Designing a minibinder against a putative pre-16S rRNA nuclease from Ralstonia pickettii

Target sequence: MPEPARPATASVPVEGTLLAFDYGEKRIGVALGNTVSRSARALETIPNRSVDFRFAQISRLVGEWQPVGFVVGMPVHPDGEEQPMIKLAKRFGNQLLGRYGLPVTWVDERYSSIAAQDAGASDDVLDAEAARIILQQFFDEHA

Starting binder: SRRFDRLFSRLERGRKELLRQIFPEVTEAERNEIFYLARDRVLAEFAREGRSFEGLTYPEFRADRVDAMFAEKDELLARQQ

A model of the two together, with the target as the first chain:
Amino acid sequence: MPEPARPATASVPVEGTLLAFDYGEKRIGVALGNTVSRSARALETIPNRSVDFRFAQISRLVGEWQPVGFVVGMPVHPDGEEQPMIKLAKRFGNQLLGRYGLPVTWVDERYSSIAAQDAGASDDVLDAEAARIILQQFFDEHA
Amino acid sequence: SRRFDRLFSRLERGRKELLRQIFPEVTEAERNEIFYLARDRVLAEFAREGRSFEGLTYPEFRADRVDAMFAEKDELLARQQ
């Protein structure tokens, strides 16, 4: 069996666990998935208090799950009010890349919040479910 | 210290690619400034806190350096405004 061109190629997926994030100013939804099963599940919601607090929690999850990469939702691009959220999500993903040295893939969030919103769930459940939808979209797009 | 030099050399070897990826909105000159000011910030913090680089793993070192680089970027952009 030929050895994959790992880790030299971004186009050959590294098999393993992914952590996905729905980044918000107040809360960060987290989902977990595996590139082999290609299924996502909601994991938890992290309060987005301070840089130190959020990354202490993410470092705990990185230690527990040993991800091979990250997926970050890119907010829907409506009116100008959401440009700051796009910049914040990009900063967050760049912090993940910088801190952990793992690849970050961006996913357009066009439908993630609509489905969770209609479910009538609490904010914590909505954020973690939005992250699950983001990760499942990633799997669907990279089949 | 010798430990710091080894850890820093490892981060420095990949700095151009890393900084272009995490700070695409600034110039190469600004990336270079951020990188070395962040080095100075981390050295000052360790000295102030009495922390040693002995026993520090590369992931721990990298996290501190990246945090410092984001802080230095924020300060650099604030000075321009």
């Amino acid at each position: 069996m030929p050895e994959p061109a790992r880790p030299a190629t971004a186009s050959v997926p590294v098999e393993g666990t992914l952590l996905a994030f729905d980044y918000g100013e107040k809360r960060i939804g987290v989902a977990l998935g595996n590139t082999v099963s290609r299924s996502a599940r909601a994991l938890e919601t992290i309060p987005n208090r301070s840089v130190d607090f959020r990354f202490a929690q993410i470092s705990r999850l990185v230690g527990e799950w040993q991800p091979v990469g990250f997926v970050v939702g890119m907010p829907v691009h409506p009116d100008g009010e959401e440009q700051p959220m796009i910049k914040l999500a990009k900063r967050f993903g760049n912090q993940l890349l910088g801190r952990y040295g793992l690849p970050v893939t961006w996913v357009d969030e066009r439908y993630s919040s609509i489905a969770a919103q209609d479910a009538g769930a609490s904010d914590d459940v909505l954020d973690a479910e939005a992250a699950r939808i983001i990760l499942q979209q990633f799997f669907d797009e990279h089949a | 210290s010798r430990r710091f030099d080894r850890l820093f050399s490892r981060l420095e070897r990949g700095r151009k690619e890393l900084l272009r990826q995490i700070f695409p909105e600034v110039t190469e000159a600004e990336r270079n400034e951020i990188f070395y000011l962040a080095r100075d910030r981390v050295l000052a913090e360790f000295a102030r806190e009495g922390r040693s680089f002995e026993g520090l793993t590369y992931p721990e070192f990298r996290a501190d350096r990246v945090d410092a680089m984001f802080a230095e970027k924020d300060e650099l952009l604030a000075r321009q405004q």

Every structure and binding outcome here is a computed prediction, with no experimental measurement behind it.

1. The swap p.Tyr58Phe leaves predicted binding to the target essentially unchanged. Position 58 lies in the binder's third helix, and neither tyrosine nor phenylalanine makes a lasting contact with the target from there, so the hydroxyl group appears dispensable. The starting design remains the reference, the best design so far, on which each mutant is built and against which it is compared.

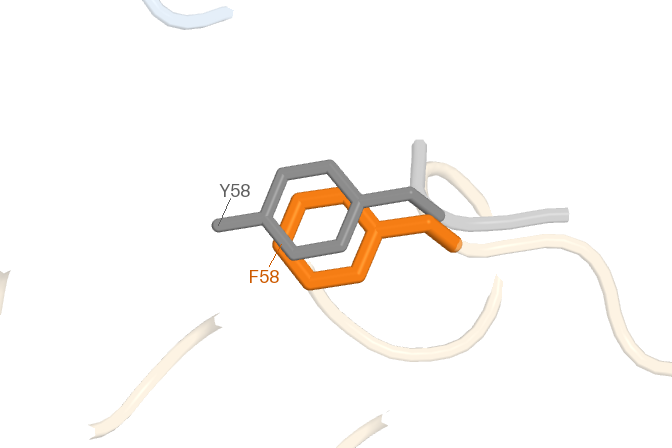
Close-up of p.Tyr58Phe, with the old side chain gray and the new one orange; target residues, blue in these close-ups, are too distant to be drawn here. The close-ups each come from a single predicted structure, whose polar contacts are dashed; the text counts only contacts that most of the models share.

2. With p.Tyr58Phe, p.Val66Ser and p.Leu77Glu on the binder, predicted affinity increases relative to the reference. Of these third-helix positions, only 66 touches the target. Serine keeps valine's packing against target Gly98 and Arg99 and adds a hydrogen bond to the Arg99 backbone. Elsewhere, binder Leu18 now meets target Leu97, and binder Lys73 no longer sits close to the like charge of target Arg91. Binder Arg62 trades its hydrogen bond to the target's Gly98 backbone for one to the Tyr100 backbone, and packs against Tyr100 too. The serine is a plausible source of the gain, since backbone groups near a helix end often lack partners, but it is not tested alone. All three swaps enter the reference.

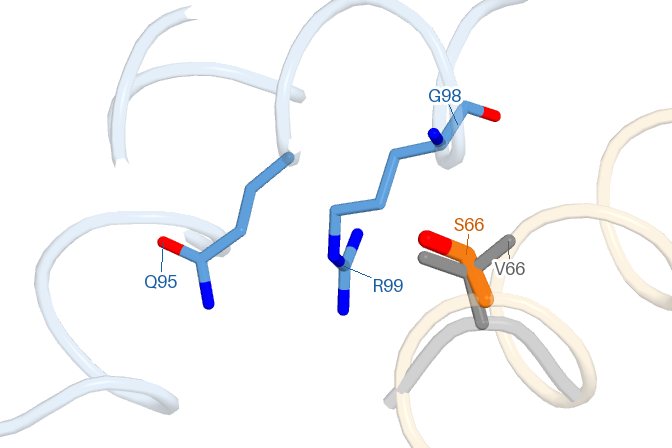
Close-up of p.Val66Ser with target Gln95, Gly98 and Arg99.

3. Where p.Arg62Gln, p.Ala63Pro and p.Asp67Asn are made, the binder's predicted affinity falls steeply. No reliable bound arrangement emerges. In the reference, binder Arg62 hydrogen-bonds to the backbone of target Arg99 and Tyr100, Ala63 rests against Arg99, and Asp67 forms a salt bridge with it. Glutamine shortens the first side chain, proline tends to distort a helix, and asparagine removes the bridging charge. Any of these could contribute, and none is kept.

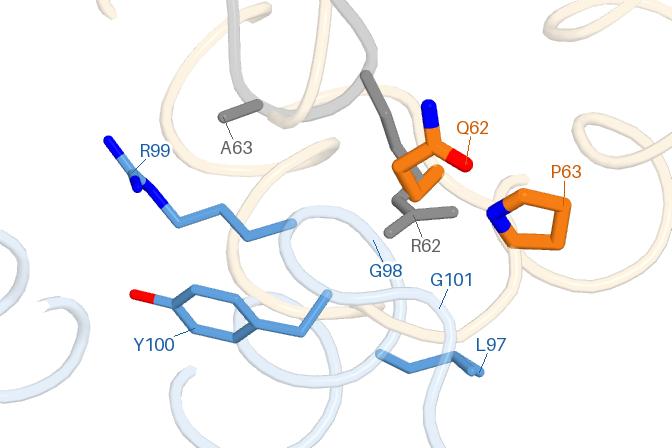
Close-up of p.Arg62Gln and p.Ala63Pro, laid onto the reference pose, with target Leu97 through Gly101.

4. The mutant p.Arg62Tyr, assessed against the target, shows a large loss in predicted affinity. This single swap is enough to leave the binder's placement uncertain. Binder Arg62 lies along target Arg99, Tyr100 and Gly101, where a helix gives way to a loop. Its long, flexible side chain ends in hydrogen-bond donors well suited to backbone carbonyls, and a rigid aromatic ring probably cannot reproduce that fit. Arginine stays.

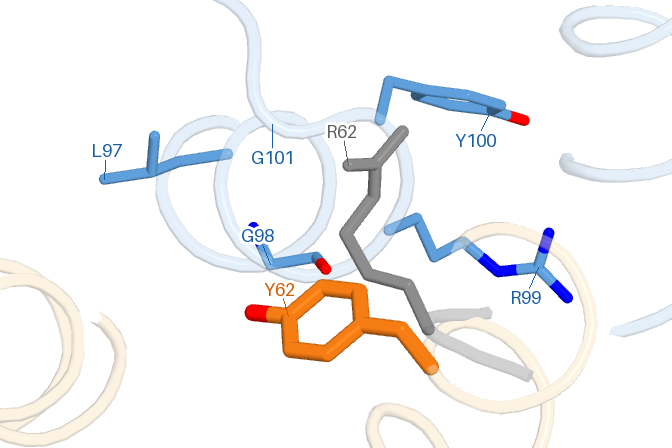
Close-up of p.Arg62Tyr, laid onto the reference pose, with target Leu97 through Gly101.

5. What p.Gln21Asp, p.Ile22Val and p.Arg62Ser do together is sharply reduce predicted binding. The model cannot dock this mutant with confidence. Gln21 and Ile22, in the binder's first helix, normally cover target Leu97, while Ile22 also packs against target Asn94 and hydrogen-bonds to it through the backbone. Every replacement is shorter than the original, so the binder may lose its reach both here and at position 62. The reference is unchanged.

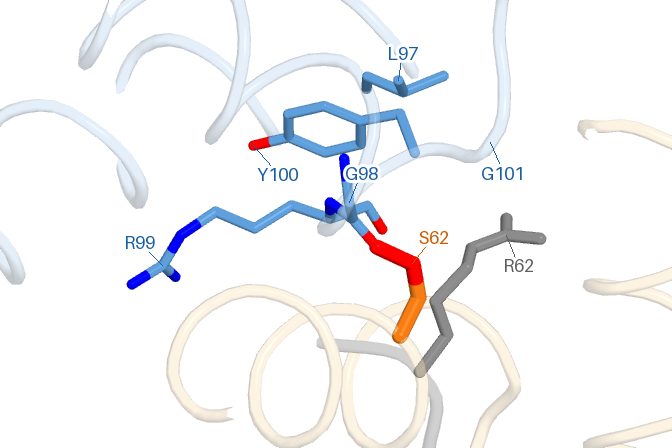
Close-up of p.Arg62Ser with target Leu97 through Gly101.

6. The combination p.Gln21Glu, p.Ile22Gln and p.Arg62Met greatly weakens predicted binding to the target. Again, no dependable complex is found. The first two swaps put a charge and a polar amide beside the hydrophobic target Leu97. Methionine retains much of arginine's length at binder position 62 but lacks its charge and hydrogen-bond donors. The effects cannot be separated, and the set is dropped.

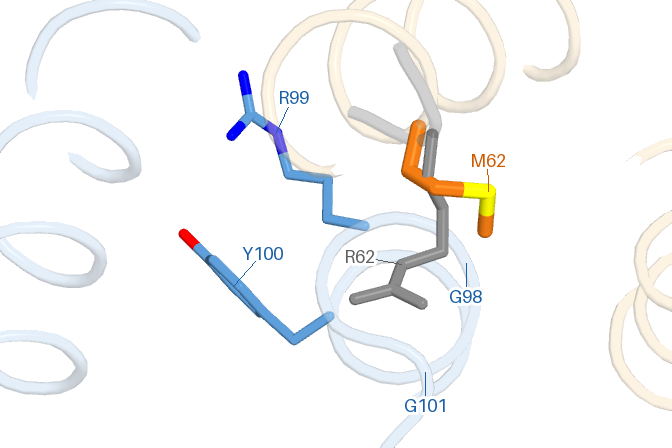
Close-up of p.Arg62Met, laid onto the reference pose, with target Gly98 through Gly101.

7. With p.Phe70Thr on the binder, predicted affinity decreases sharply relative to the reference. The binding geometry becomes unresolved. Phe70, in the binder's third helix, spreads its ring across target Arg91, Asn94 and Gln95. Although those residues are polar, their carbon stems and flat end groups offer a surface for an aromatic ring. Threonine is probably too small to cover it, and is also less favorable in a helix. Phenylalanine is retained.

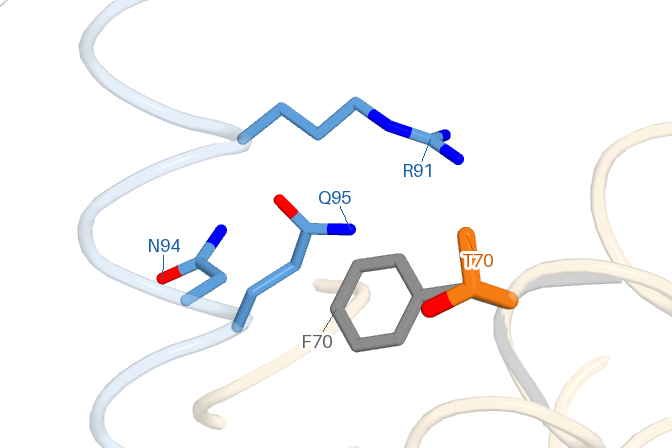
Close-up of p.Phe70Thr, laid onto the reference pose, with target Arg91, Asn94 and Gln95.

8. Where p.Phe70Leu is made, the binder's expected affinity drops a long way. Leucine is hydrophobic and comfortable in a helix, yet it gives no trustworthy pose either. Together with the threonine result, this suggests that the patch formed by target Arg91, Asn94 and Gln95 needs the size or flat face of the ring, and that hydrophobicity alone is insufficient. The reference keeps Phe70.

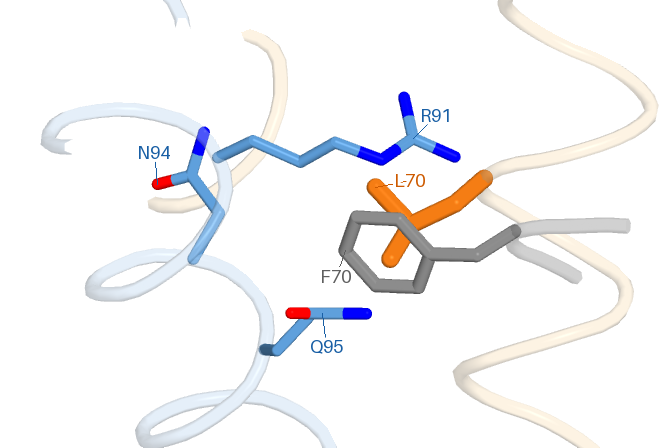
Close-up of p.Phe70Leu with target Arg91, Asn94 and Gln95.

9. The mutant carrying p.Arg51Gly, p.Ala63Asp and p.Glu72Met shows a heavy loss in computed affinity. Its position on the target is left in doubt. Binder Arg51, in a loop, and Glu72, in the third helix, have no stable target contacts to lose, though replacing them could affect the fold. Binder Ala63 sits against target Arg99. Aspartate might seem a natural partner for that arginine, but it may crowd a spot that suits a methyl group. The cause is not isolated, and no swap is carried forward.

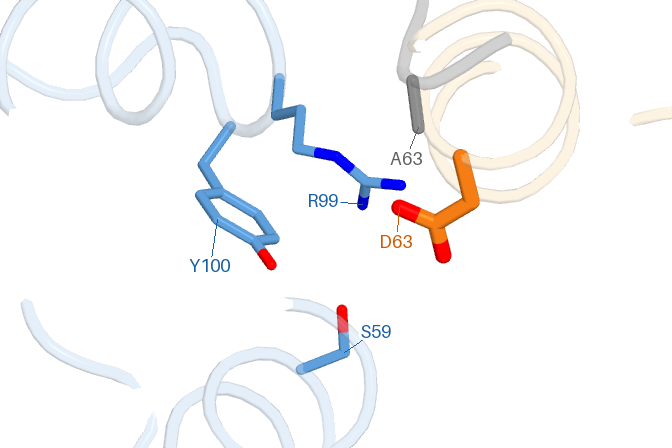
Close-up of p.Ala63Asp, laid onto the reference pose, with target Ser59, Arg99 and Tyr100.

10. What p.Arg62His, p.Ala63Arg and p.Phe70Arg do is cut predicted binding severely. No convincing docking remains. Histidine has less reach than binder Arg62 toward the end of the target helix, and the new arginines bring positive charge to positions that face target Arg99 and Arg91. Charge repulsion and the loss of the Phe70 ring are both plausible contributors. The reference stands.

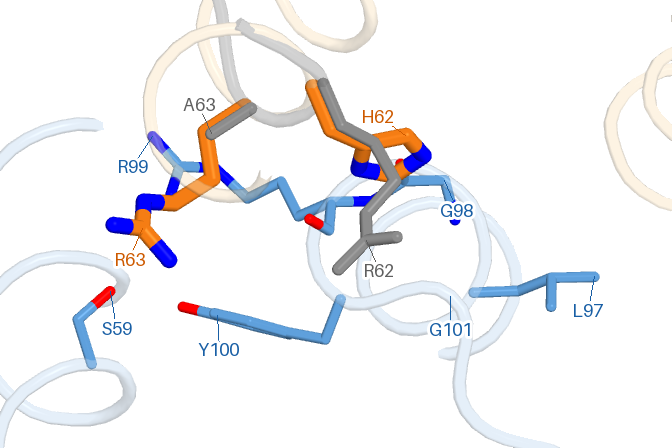
Close-up of p.Arg62His and p.Ala63Arg, laid onto the reference pose, with target Ser59 and Leu97 through Gly101.

11. The set p.Gln21Tyr, p.Ala63Val and p.Asp67Ser strongly weakens modelled binding to the target. The partners no longer settle into a well-defined complex, even though binder Arg62 and Phe70 are intact. Tyrosine adds bulk by target Leu97, valine adds a branch against target Arg99, and serine cannot make the salt bridge that Asp67 forms with that arginine. The result hints that these other contacts matter too, without showing which matters most. The mutant is set aside.

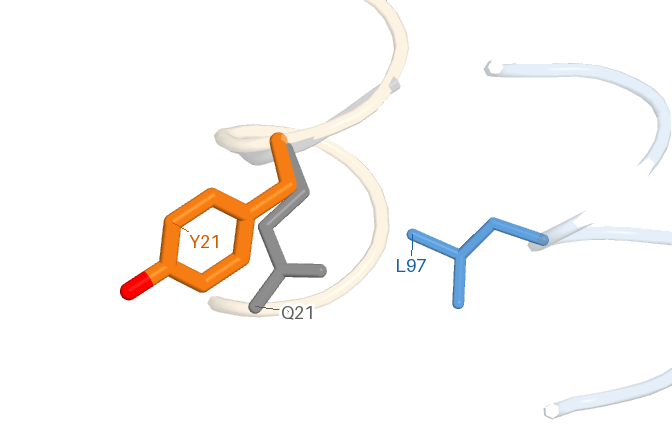
Close-up of p.Gln21Tyr, laid onto the reference pose, with target Leu97.

12. With p.Leu18Tyr, p.Gln21His and p.Phe70Met on the binder, predicted affinity is far lower than that of the reference. The model offers no secure placement. Binder Leu18 and Gln21 both lean on target Leu97, and rings at those positions may fit poorly around it. Methionine, meanwhile, replaces the flat face of Phe70 with a flexible chain. That agrees with the earlier losses at position 70, although the first-helix swaps could share responsibility. None is adopted.

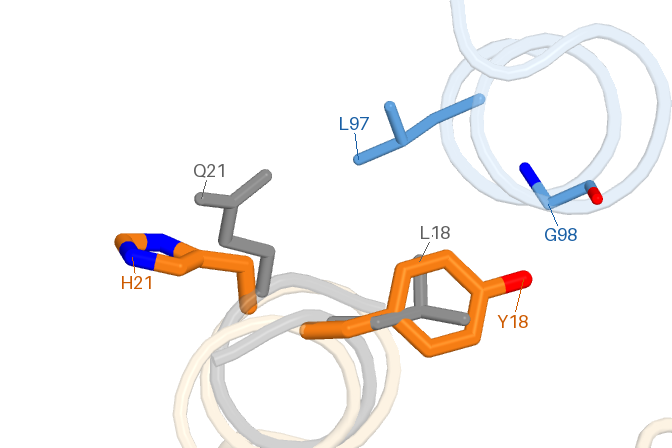
Close-up of p.Leu18Tyr and p.Gln21His, laid onto the reference pose, with target Leu97 and Gly98.

13. Where p.Gln21Arg, p.Ile22Val and p.Arg62Trp are made, the binder's computed affinity plunges. The bound orientation cannot be pinned down. Arginine introduces a charge beside target Leu97, and valine trims the side chain that packs against Leu97 and Asn94. Tryptophan puts a rigid ring at binder position 62, as tyrosine did, and may be similarly ill suited to the target backbone there. The reference carries on without these swaps.

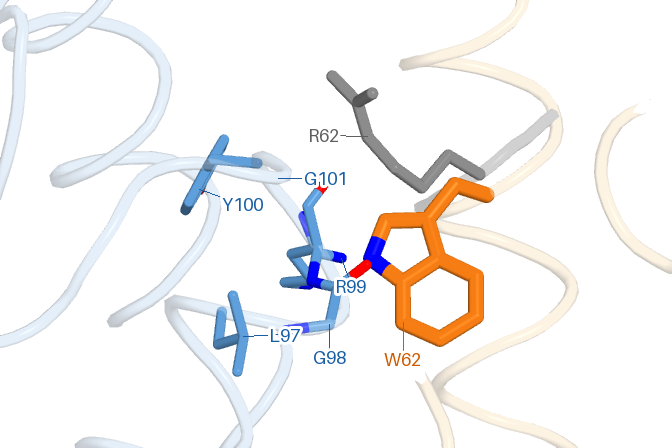
Close-up of p.Arg62Trp, laid onto the reference pose, with target Leu97 through Gly101.

14. The mutant combining p.Ala63Val, p.Asp67Phe and p.Phe70Lys shows a large loss in expected affinity. No credible binding mode appears. Valine enlarges the small residue against target Arg99, phenylalanine removes the salt bridge to it, and lysine replaces the ring beside target Arg91 with a like charge. An aromatic residue one helical turn earlier does not rescue the binder in this combination, which is discarded.

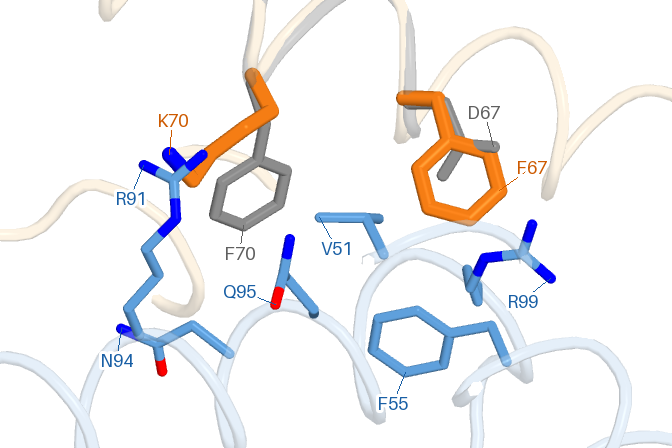
Close-up of p.Phe70Lys and p.Asp67Phe, laid onto the reference pose, with target Val51, Phe55, Arg91, Asn94, Gln95 and Arg99.

15. What p.Arg65Tyr does is boost predicted binding. Position 65 is in the binder's third helix, and neither residue there holds a persistent contact with the target. Nearby, binder Arg62 actually loses its hydrogen bond to the target's Arg99 backbone, so the contacts do not explain the gain. An indirect effect on the binder's shape or charge is possible. This mutant becomes the reference.

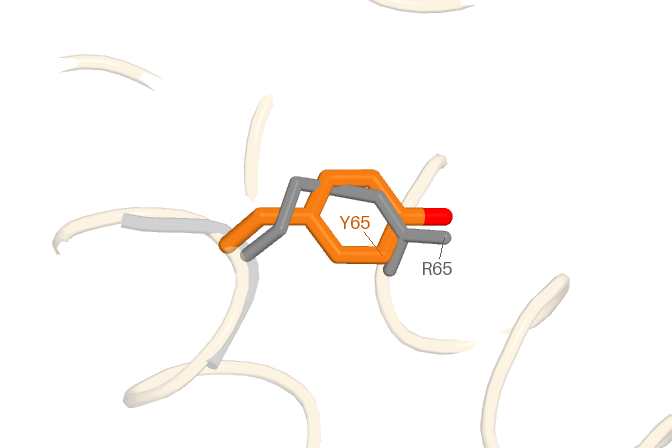
Close-up of p.Arg65Tyr, with no target residue near enough to be drawn.

16. The swap p.Lys73Glu leaves predicted binding to the target about the same. Lys73, in the binder's third helix, has no regular target partner in the reference, whereas glutamate forms a salt bridge with target Arg91. That arginine already pairs with binder Asp74, which may be why another acid adds little. A new contact need not bring a better prediction, and the swap is not kept.

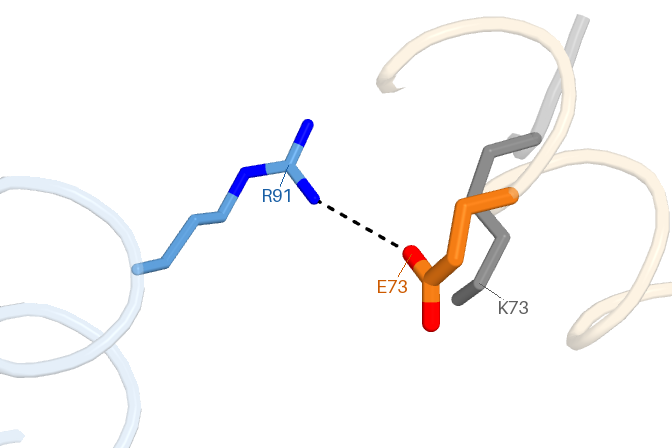
Close-up of p.Lys73Glu with target Arg91.

The best design overall is mutant 15, which carries p.Tyr58Phe, p.Arg65Tyr, p.Val66Ser and p.Leu77Glu. Its interface is modelled with confidence, and its predicted binding is far better than that of the starting design.

Final binder: SRRFDRLFSRLERGRKELLRQIFPEVTEAERNEIFYLARDRVLAEFAREGRSFEGLTFPEFRADYSDAMFAEKDELEARQQ

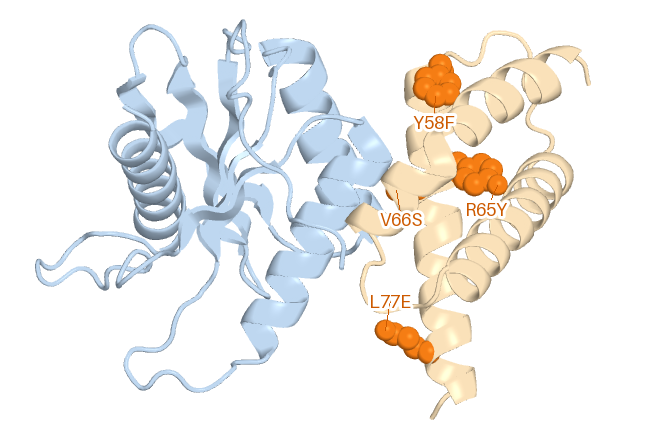
The whole final complex, with the target pale blue, the binder pale orange and the side chains that differ from the start shown as orange spheres.

The predictions favor a binder that covers the target from Arg91 to Gly101, along a helix and into the following loop. The clearest preferences, each supported by single swaps, are phenylalanine at binder position 70, lying across target Arg91, Asn94 and Gln95, and arginine at 62. In the final model that arginine packs along target Gly98 through Gly101, so its reach and shape may count for more than any particular hydrogen bond.

Around target Arg99, the favored arrangement is a small Ala63, a Ser66 that hydrogen-bonds to the backbone, and an acidic Asp67, which forms a salt bridge despite lying near target Asp52. Binder Asp74 pairs with target Arg91. From the first helix, Leu18, Gln21 and Ile22 pack around target Leu97, with Ile22 also engaging Asn94. These preferences are less certain, because the positions change only in groups or, for Asp74, not at all. Away from the contacts, tyrosine is favored over arginine at binder position 65.

The predictions argue against smaller or non-aromatic residues at 70, against replacing Arg62, and against combinations that disturb the contacts around target Leu97 and Arg99. A further acid facing target Arg91 is tolerated but brings no clear predicted benefit.